# Refining a minibinder against a DUF4261 protein

The target is a DUF4261 domain-containing protein from Gammaproteobacteria.

Target sequence: MTMLFYGFDKYEVEGVAGVWMRTYGAQAYGLPDFAALAEGHHEGERYSGVFNNILAYLRQSGAAMAAGHTMQIGETTYMKLREPAENEYYLQGPGTTLVAELIESDQVNH

Starting binder: PSKKLKELLEFIKEVFPEDASRKLREFVSNFPEDDAKTFLQILRELRDKREDQIGKVKLEIIPNDDGSVTFIFYFPDGDVFILIAKKL

Computed backbone of the complex, before any changes:
């Protein structure tokens, strides 16, 4: 296998502020898909790059990610993974989906 | 062409409208079997999710500077599906 193929969706949900960004199709590689709620389409471009790099890394390394995992994705930016909430039914997919929440280091409890 | 590539090409011809079908077939024409299998799986899932609209989809294929390719599927209801193909 010489290529990585995955889908990338952007959509607004009635009653939810922001734009959902998500991958799908990663289950073909035994990998989770990722989703994040962006404030707008500008922020959403950042998520596409982040998800691209994570999926490529997982595919090549065989590493695993799960809910509760936190990873650094920038100098002061972290990503925490969780399962979709019950009311986030629109995130359902054929495989595992993990929701990514961006955390800035200056927002950590002091 | 491999058995999976023949299967992929037939699926594309059957499912997608003429212009999108031509672009997709051109792109996949030299796919090895494993890539054809995975791409077919993704396109089948897209068809299943958009069964009523897939026959009216418009497709844009954008080669990126890093050698990856972006596929943008425009559906009649205004929805967009983006597919990324990245060489490893």
């Amino acid at each position: 296998m010489t290529m990585l193929f995955y889908g990338f969706d952007k959509y607004e949900v009635e009653g939810v502020a922001g734009v959902w960004m998500r991958t799908y199709g990663a289950q073909a590689y035994g990998l989770p898909d990722f989703a994040a709620l962006a404030e707008g389409h500008h922020e959403g471009e950042r998520y596409s790059g982040v998800f691209n790099n994570i999926l490529a890394y997982l595919r090549q390394s065989g590493a695993a990610m799960a809910a509760g995992h936190t990873m650094q994705i920038g100098e002061t930016t972290y990503m925490k993974l969780r399962e979709p909430a019950e009311n986030e039914y629109y995130l359902q997919g054929p495989g595992t989906t993990l929701v990514a929440e961006l955390i800035e280091s200056d927002q950590v409890n002091h | 062409p491999s058995k999976k590539l023949k299967e992929l090409l037939e699926f594309i011809k059957e499912v997608f409208p003429e212009d999108a079908s031509r672009k997709l077939r051109e792109f996949v024409s030299n796919f090895p079997e494993d890539d054809a299998k995975t791409f077919l799986q993704i396109l089948r899932e897209l068809r299943d999710k958009r069964e009523d609209q897939i026959g009216k989809v418009k497709l844009e294929i954008i080669p990126n500077d890093d050698g990856s390719v972006t596929f943008i599927f425009y559906f009649p209801d205004g929805d967009v599906f983006i597919l990324i193909a990245k060489k490893l």

Every structure and binding outcome here is a computed prediction, not a measurement.

## Trial 1: Glu45→Gln and Ala85→Met

The binder's helical Glu45 hydrogen-bonds to target Gln27, and its strand residue Ala85 touches target Phe5. With both substitutions, predicted binding is looser. The model cannot place this variant reliably, so contacts offer no explanation.

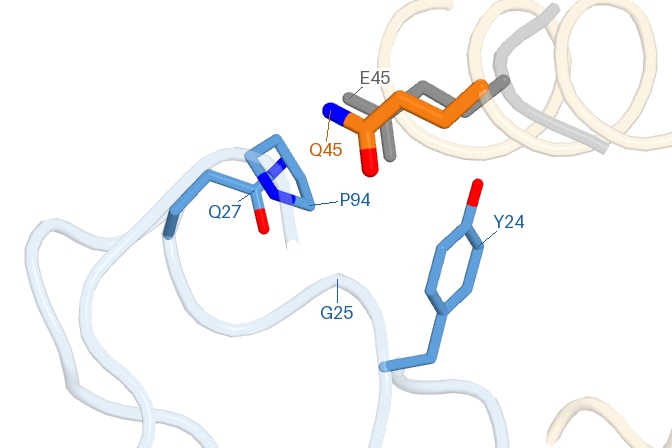
Binder Glu45→Gln, with the old side chain gray, the new orange, and target Tyr24, Gln27 and Pro94 blue. Here and below, any dashes link polar atoms that lie close in one sampled model; the discussion ignores those that don't recur across predictions.

## Trial 2: Lys86→Tyr

Lys86, on the binder's third strand, pairs backbones with target Leu4 and touches Ala56. The modelled interaction gains greatly in strength, making this the running best. Tyrosine keeps the pairing and meets target Tyr6 and Asn52, while the binder shifts and its Glu45 forms a salt bridge with target Arg22. The gain may owe as much to this repositioning as to the ring.

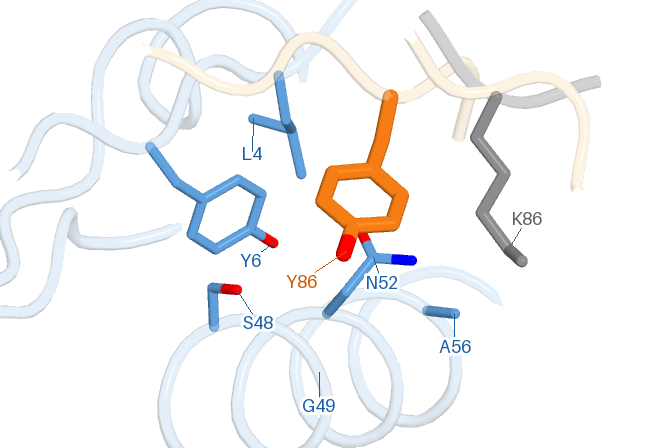
Lys86→Tyr beside target Leu4, Tyr6, Asn52 and Ala56.

## Trial 3: Val80→Thr

Earlier on that strand, Val80 rests against target His41. The model expects binding to fall sharply. Threonine only grazes the target, and binder Asp79 loses its salt bridge to target Lys10. Since the shapes are similar, the added polarity is the likely problem.

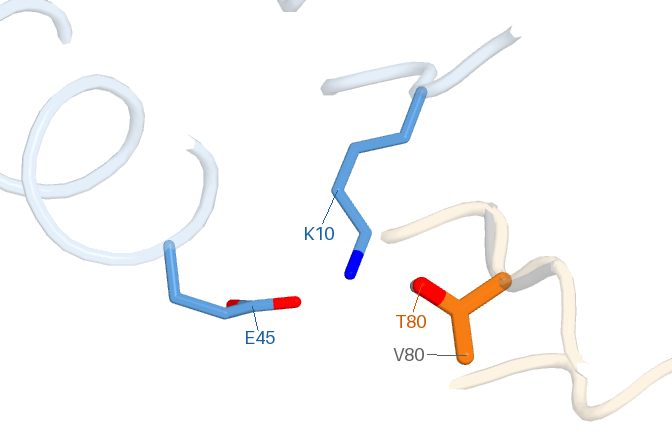
Val80→Thr near target Lys10 and Glu45, with the old binder overlaid on the new pose.

## Trial 4: Val80→Lys and Tyr86→Lys

Binder Val80 contacts target His41, while Tyr86 meets target Tyr6 and Asn52. The predicted interaction suffers badly. The binder shifts, and Lys86 hydrogen-bonds to target Asn52, but Lys80 finds no lasting partner. Losing the nonpolar valine may hurt again, though either substitution could contribute.

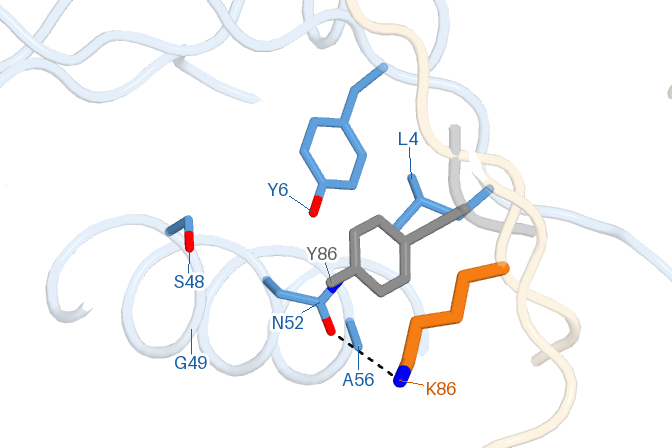
Tyr86→Lys beside target Tyr6, Asn52 and Ala56.

## Trial 5: Phe81→Lys and Ile82→Met

On the binder strand, Phe81 covers target Gly7, Phe8 and Asp9, and Ile82 touches target Phe8 and His41. Computed engagement wanes. Lys81 forms a salt bridge with target Asp9, Met82 keeps only backbone pairing, and the binder moves. The new charge pair apparently cannot repay the lost packing.

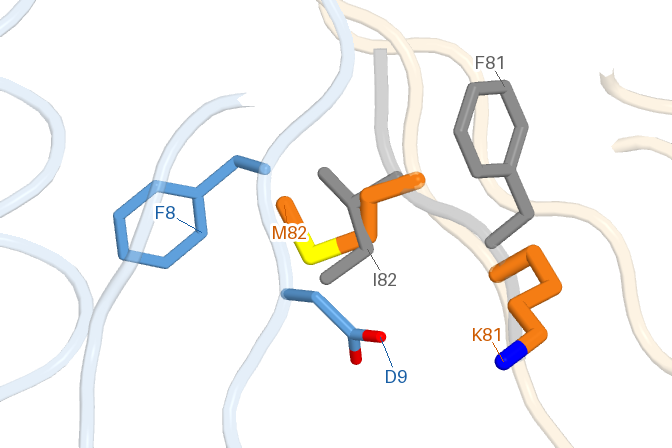
Phe81→Lys and Ile82→Met near target Phe8 and Asp9, with the old binder overlaid on the new pose.

## Trial 6: Leu83→Tyr

Midway along the binder strand, Leu83 leans on target Phe5. Against the running best, predicted binding is far inferior. Tyrosine reaches more residues and hydrogen-bonds to target Tyr24, but binder Val80 and Phe81 lose contacts. The larger ring probably displaces its neighbours.

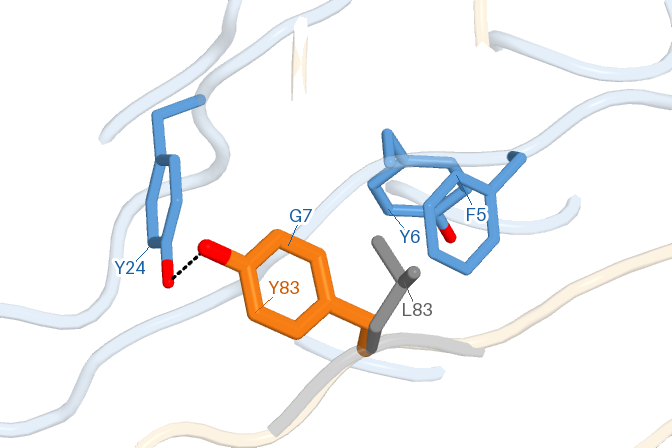
Leu83→Tyr near target Phe5 and Tyr24, with the old binder overlaid on the new pose.

## Trial 7: Asp35→Leu and Ile84→Phe

The binder's helical Asp35 hydrogen-bonds to the backbone of target Met3, and its strand residue Ile84 touches the target's Phe8 and Glu45. This variant is predicted to bind much more loosely. Leu35 meets target Met3 and Phe5 without that bond, while Phe84 reaches target Phe8 and Asn52. The missing bond or the added bulk could be responsible.

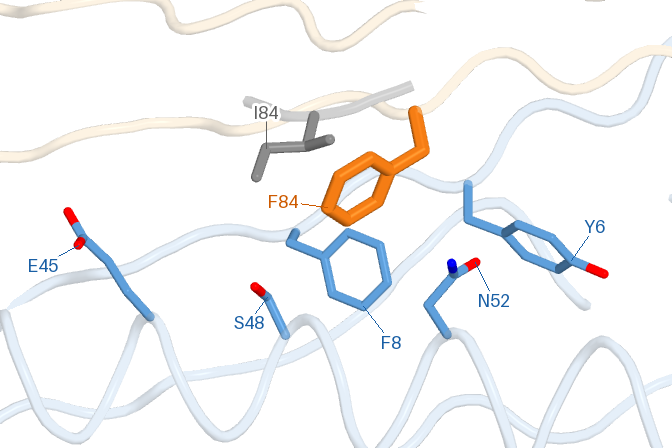
Ile84→Phe among target Tyr6, Phe8, Glu45 and Asn52.

## Trial 8: Glu45→Gln and Phe81→Trp

Binder Glu45 pairs with target Arg22, and Phe81 spans target Gly7 to Asp9. The modelled interaction loses much of its strength. No dependable structure emerges, leaving the lost charge and larger ring as suspects only.

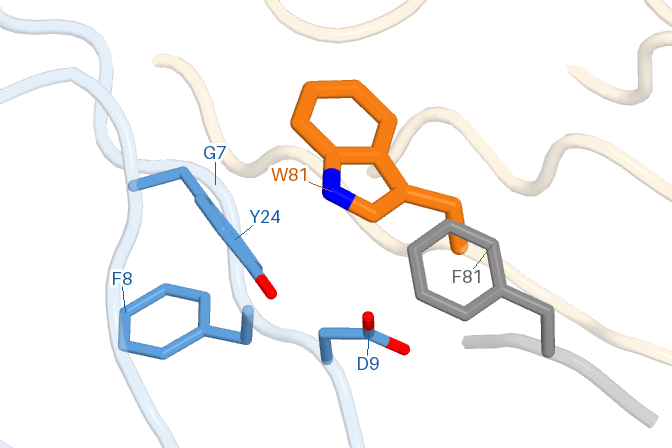
Phe81→Trp beside target Gly7, Phe8, Asp9 and Tyr24.

## Trial 9: Ile82→Phe and Tyr86→Asn

Binder Ile82 sits against target Phe8 and His41, and Tyr86 against target Tyr6 and Asn52. The model expects binding to drop steeply. The variant's placement is too uncertain to reveal why.

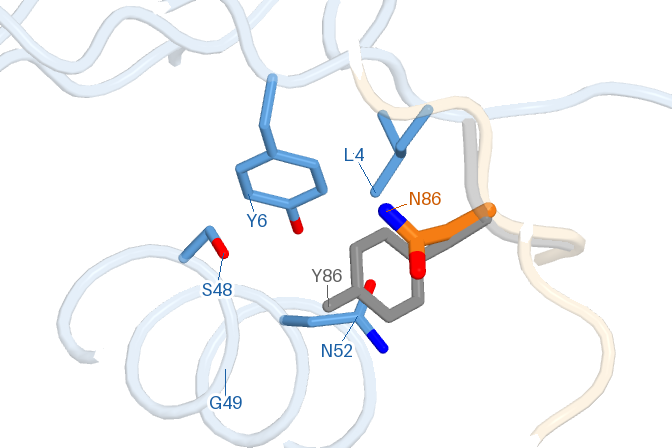
Tyr86→Asn near target Tyr6 and Asn52, with the variant overlaid on the earlier pose.

## Trial 10: Glu45→Pro

Glu45 links the binder's third helix to target Arg22. The predicted interaction suffers. Proline merely brushes target Tyr24, and the salt bridge disappears. Lost charge is a plausible cause, as is proline's tendency to distort helices.

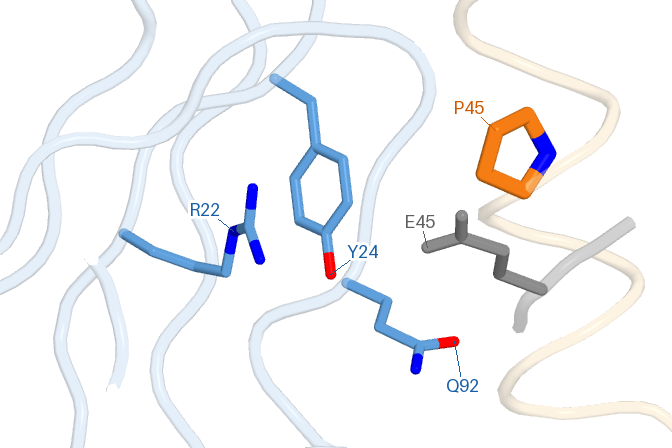
Binder Glu45→Pro beside target Arg22, Tyr24 and Gln92.

## Trial 11: Ile82→Asn and Ala85→Phe

Binder Ile82 contacts target Phe8 and His41, and Ala85 faces target Phe5. Computed engagement weakens greatly. Without a trustworthy structure, lost nonpolar contact at 82 and crowding at 85 remain guesses.

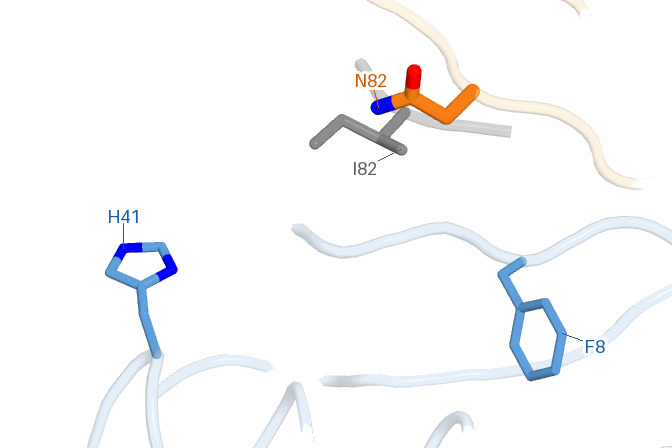
Ile82→Asn beside target Phe8 and His41.

## Trial 12: Ile84→Val and Leu88→Phe

Binder Ile84 touches the target's Phe8 and Glu45, while the terminal Leu88 nestles among target Leu4, Tyr29, Ala56 and Arg59. Predicted binding is superior, and both substitutions join the running best. Val84 retains only its backbone pairing with target Tyr6. Phe88 adds contact with target Leu55 and backbone hydrogen bonds to Thr2 and Arg59. The ring may fill this largely nonpolar pocket better, though its effect is not isolated.

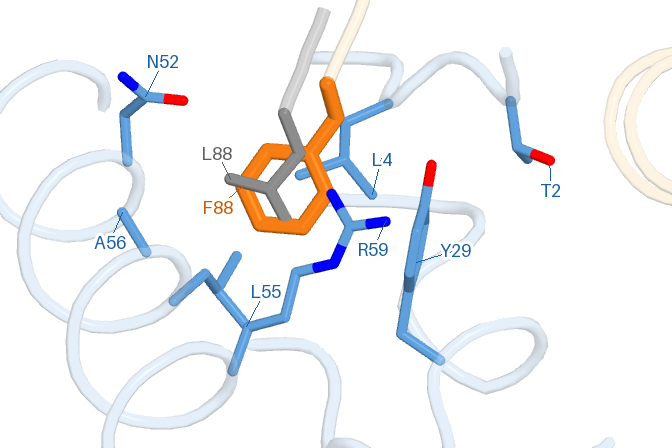
Leu88→Phe among target Leu4, Tyr29, Leu55 and Arg59.

## Trial 13: Arg50→Asn

Arg50 lies in a binder loop with no persistent target contact. The variant is predicted to bind about as tightly as the running best, which keeps arginine. Asparagine also finds no steady partner, which probably explains the tie.

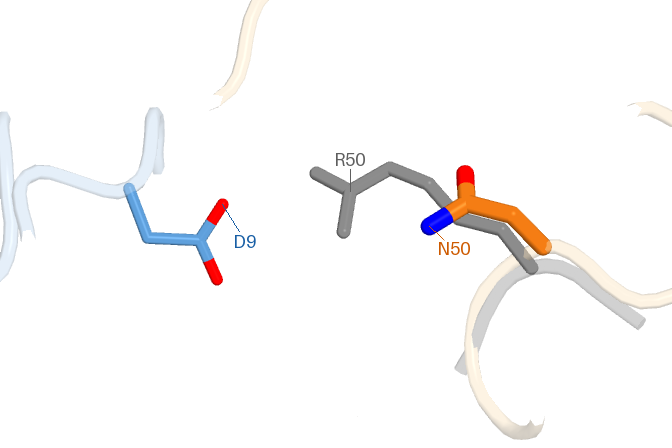
Arg50→Asn with target Asp9.

## Trial 14: Tyr86→Leu and Phe88→Arg

Binder Tyr86 touches target Tyr6, and Phe88 occupies the pocket around target Leu55. The modelled interaction becomes far weaker. The binder shifts, Leu86 meets target Tyr6 and Tyr29, and Arg88 keeps only Leu4 among the target's pocket residues. A charged group likely suits this pocket poorly, although Leu86 may share the blame.

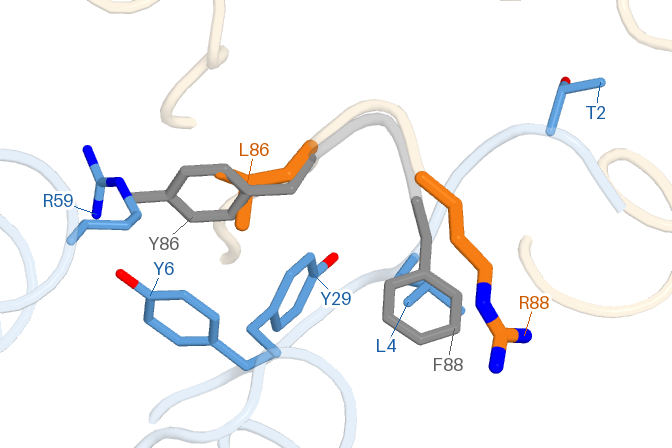
Tyr86→Leu and Phe88→Arg near target Leu4, Tyr6 and Tyr29, with the old binder overlaid on the new pose.

## Trial 15: Glu45→Asp and Phe81→Leu

Binder Glu45 reaches target Arg22, and Phe81 lies across target Gly7 to Asp9. The model expects binding to plunge. Both smaller side chains might fall short of their partners, but there is no reliable structure to check.

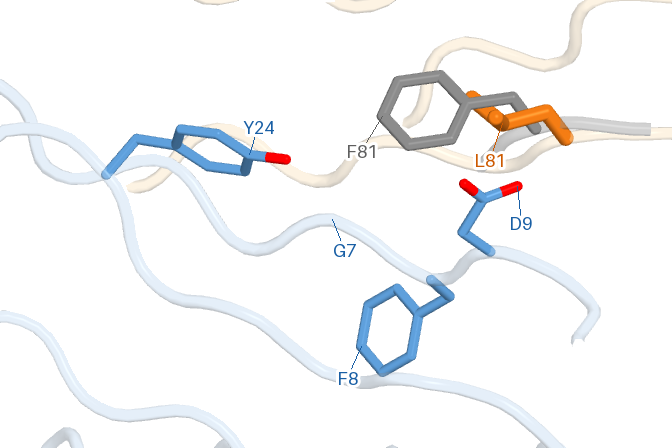
Phe81→Leu near target Gly7, Phe8 and Asp9, with the variant overlaid on the earlier pose.

## Trial 16: Val84→Leu

Binder Val84 pairs backbones with target Tyr6. The predicted interaction suffers heavily, and the new contacts are uncertain. Valine and isoleucine both branch next to the backbone and favor strands, so leucine may support the pairing less well.

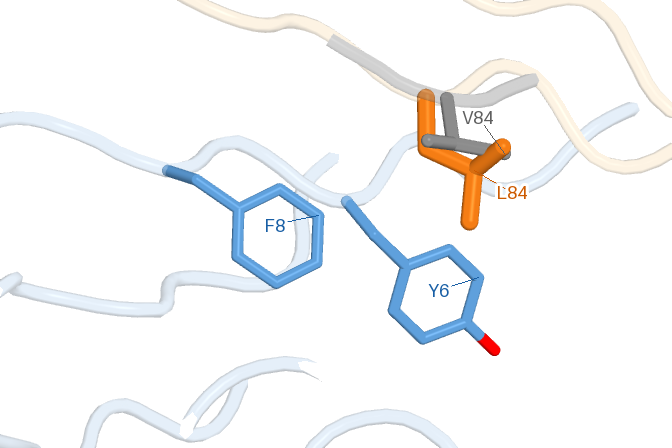
Val84→Leu near target Tyr6 and Phe8, with the variant overlaid on the earlier pose.

## Trial 17: Tyr86→Lys and Lys87→Pro

At the binder strand's end, Tyr86 contacts target Tyr6, while Lys87 skims target Thr2 and Met3. Computed engagement intensifies, and this becomes the running best. Lys86 preserves tyrosine's contacts, Pro87 meets target Met1, and Phe88 additionally reaches target Met3 and Leu31. Proline may steady the terminal ring by stiffening the backbone, but the two substitutions cannot be credited separately.

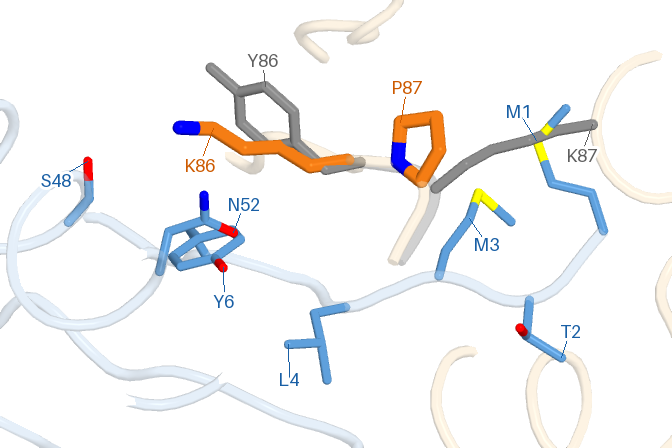
Tyr86→Lys and Lys87→Pro beside target Met1, Met3, Leu4 and Tyr6.

## Trial 18: Asp35→Glu and Thr38→Ile

On the binder helix, Asp35 bonds to the backbone of target Met3, and Thr38 touches target Phe5, Tyr24 and Gly25. Compared with the running best, predicted binding is much poorer. The larger side chains may crowd this face, though the model settles on no clear arrangement.

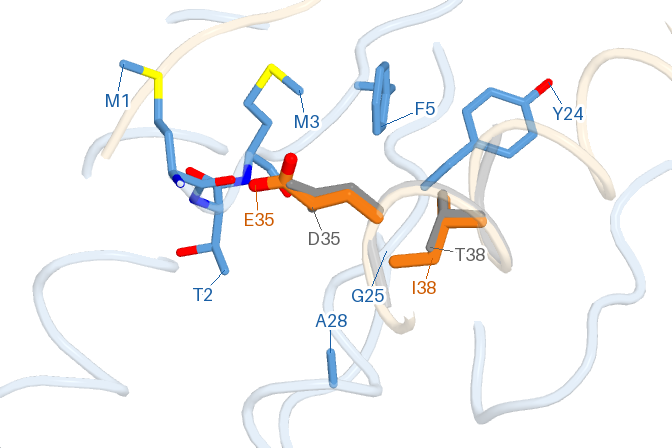
Asp35→Glu and Thr38→Ile near target Met3, Phe5 and Tyr24, with the variant overlaid on the earlier pose.

## What this target wants

The best design comes from trial 17 and is predicted to bind far better than the start. It carries Ile84→Val, Lys87→Pro and Leu88→Phe, with position 86 back at lysine.

Final binder: PSKKLKELLEFIKEVFPEDASRKLREFVSNFPEDDAKTFLQILRELRDKREDQIGKVKLEIIPNDDGSVTFIFYFPDGDVFILVAKPF

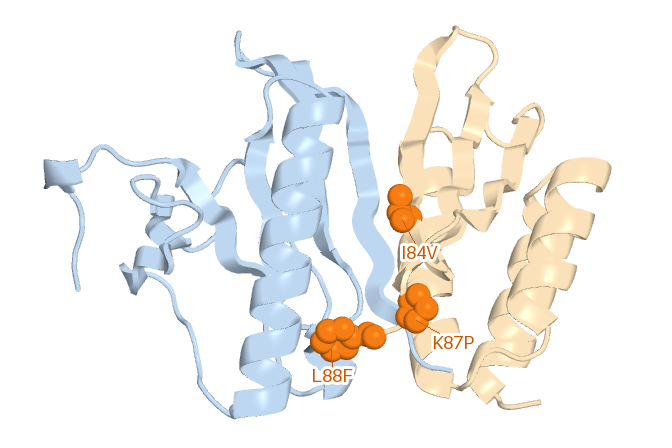
The final complex, with the target pale blue, the binder pale orange and side chains that differ from the start as orange spheres.

The predictions favor extending the target's sheet, with binder positions 82, 84, 86 and 88 pairing backbones with target Phe8, Tyr6, Leu4 and Thr2. Along this binder strand they prefer closely fitted nonpolar residues: Val80, Phe81, Ile82, Leu83, valine or isoleucine at 84, and Ala85. At its end, they favor phenylalanine at 88, in the pocket lined by target Leu4, Tyr29 and Leu55. Position 86 depends on context: tyrosine wins in the starting binder, while lysine works alongside Pro87 and Phe88.

Binder Phe31, Thr38, Phe39 and Ile42 gather around target Phe5. Flanking them, the favored design keeps Asp35 bonded to the target backbone, and Glu45 and Lys49 in salt bridges with target Arg22 and Asp9.

Single substitutions argue against threonine at binder position 80, tyrosine at 83, leucine at 84 and proline at 45. Paired ones suggest, less firmly, avoiding charge at 81 or 88 and extra bulk at 38 or 85.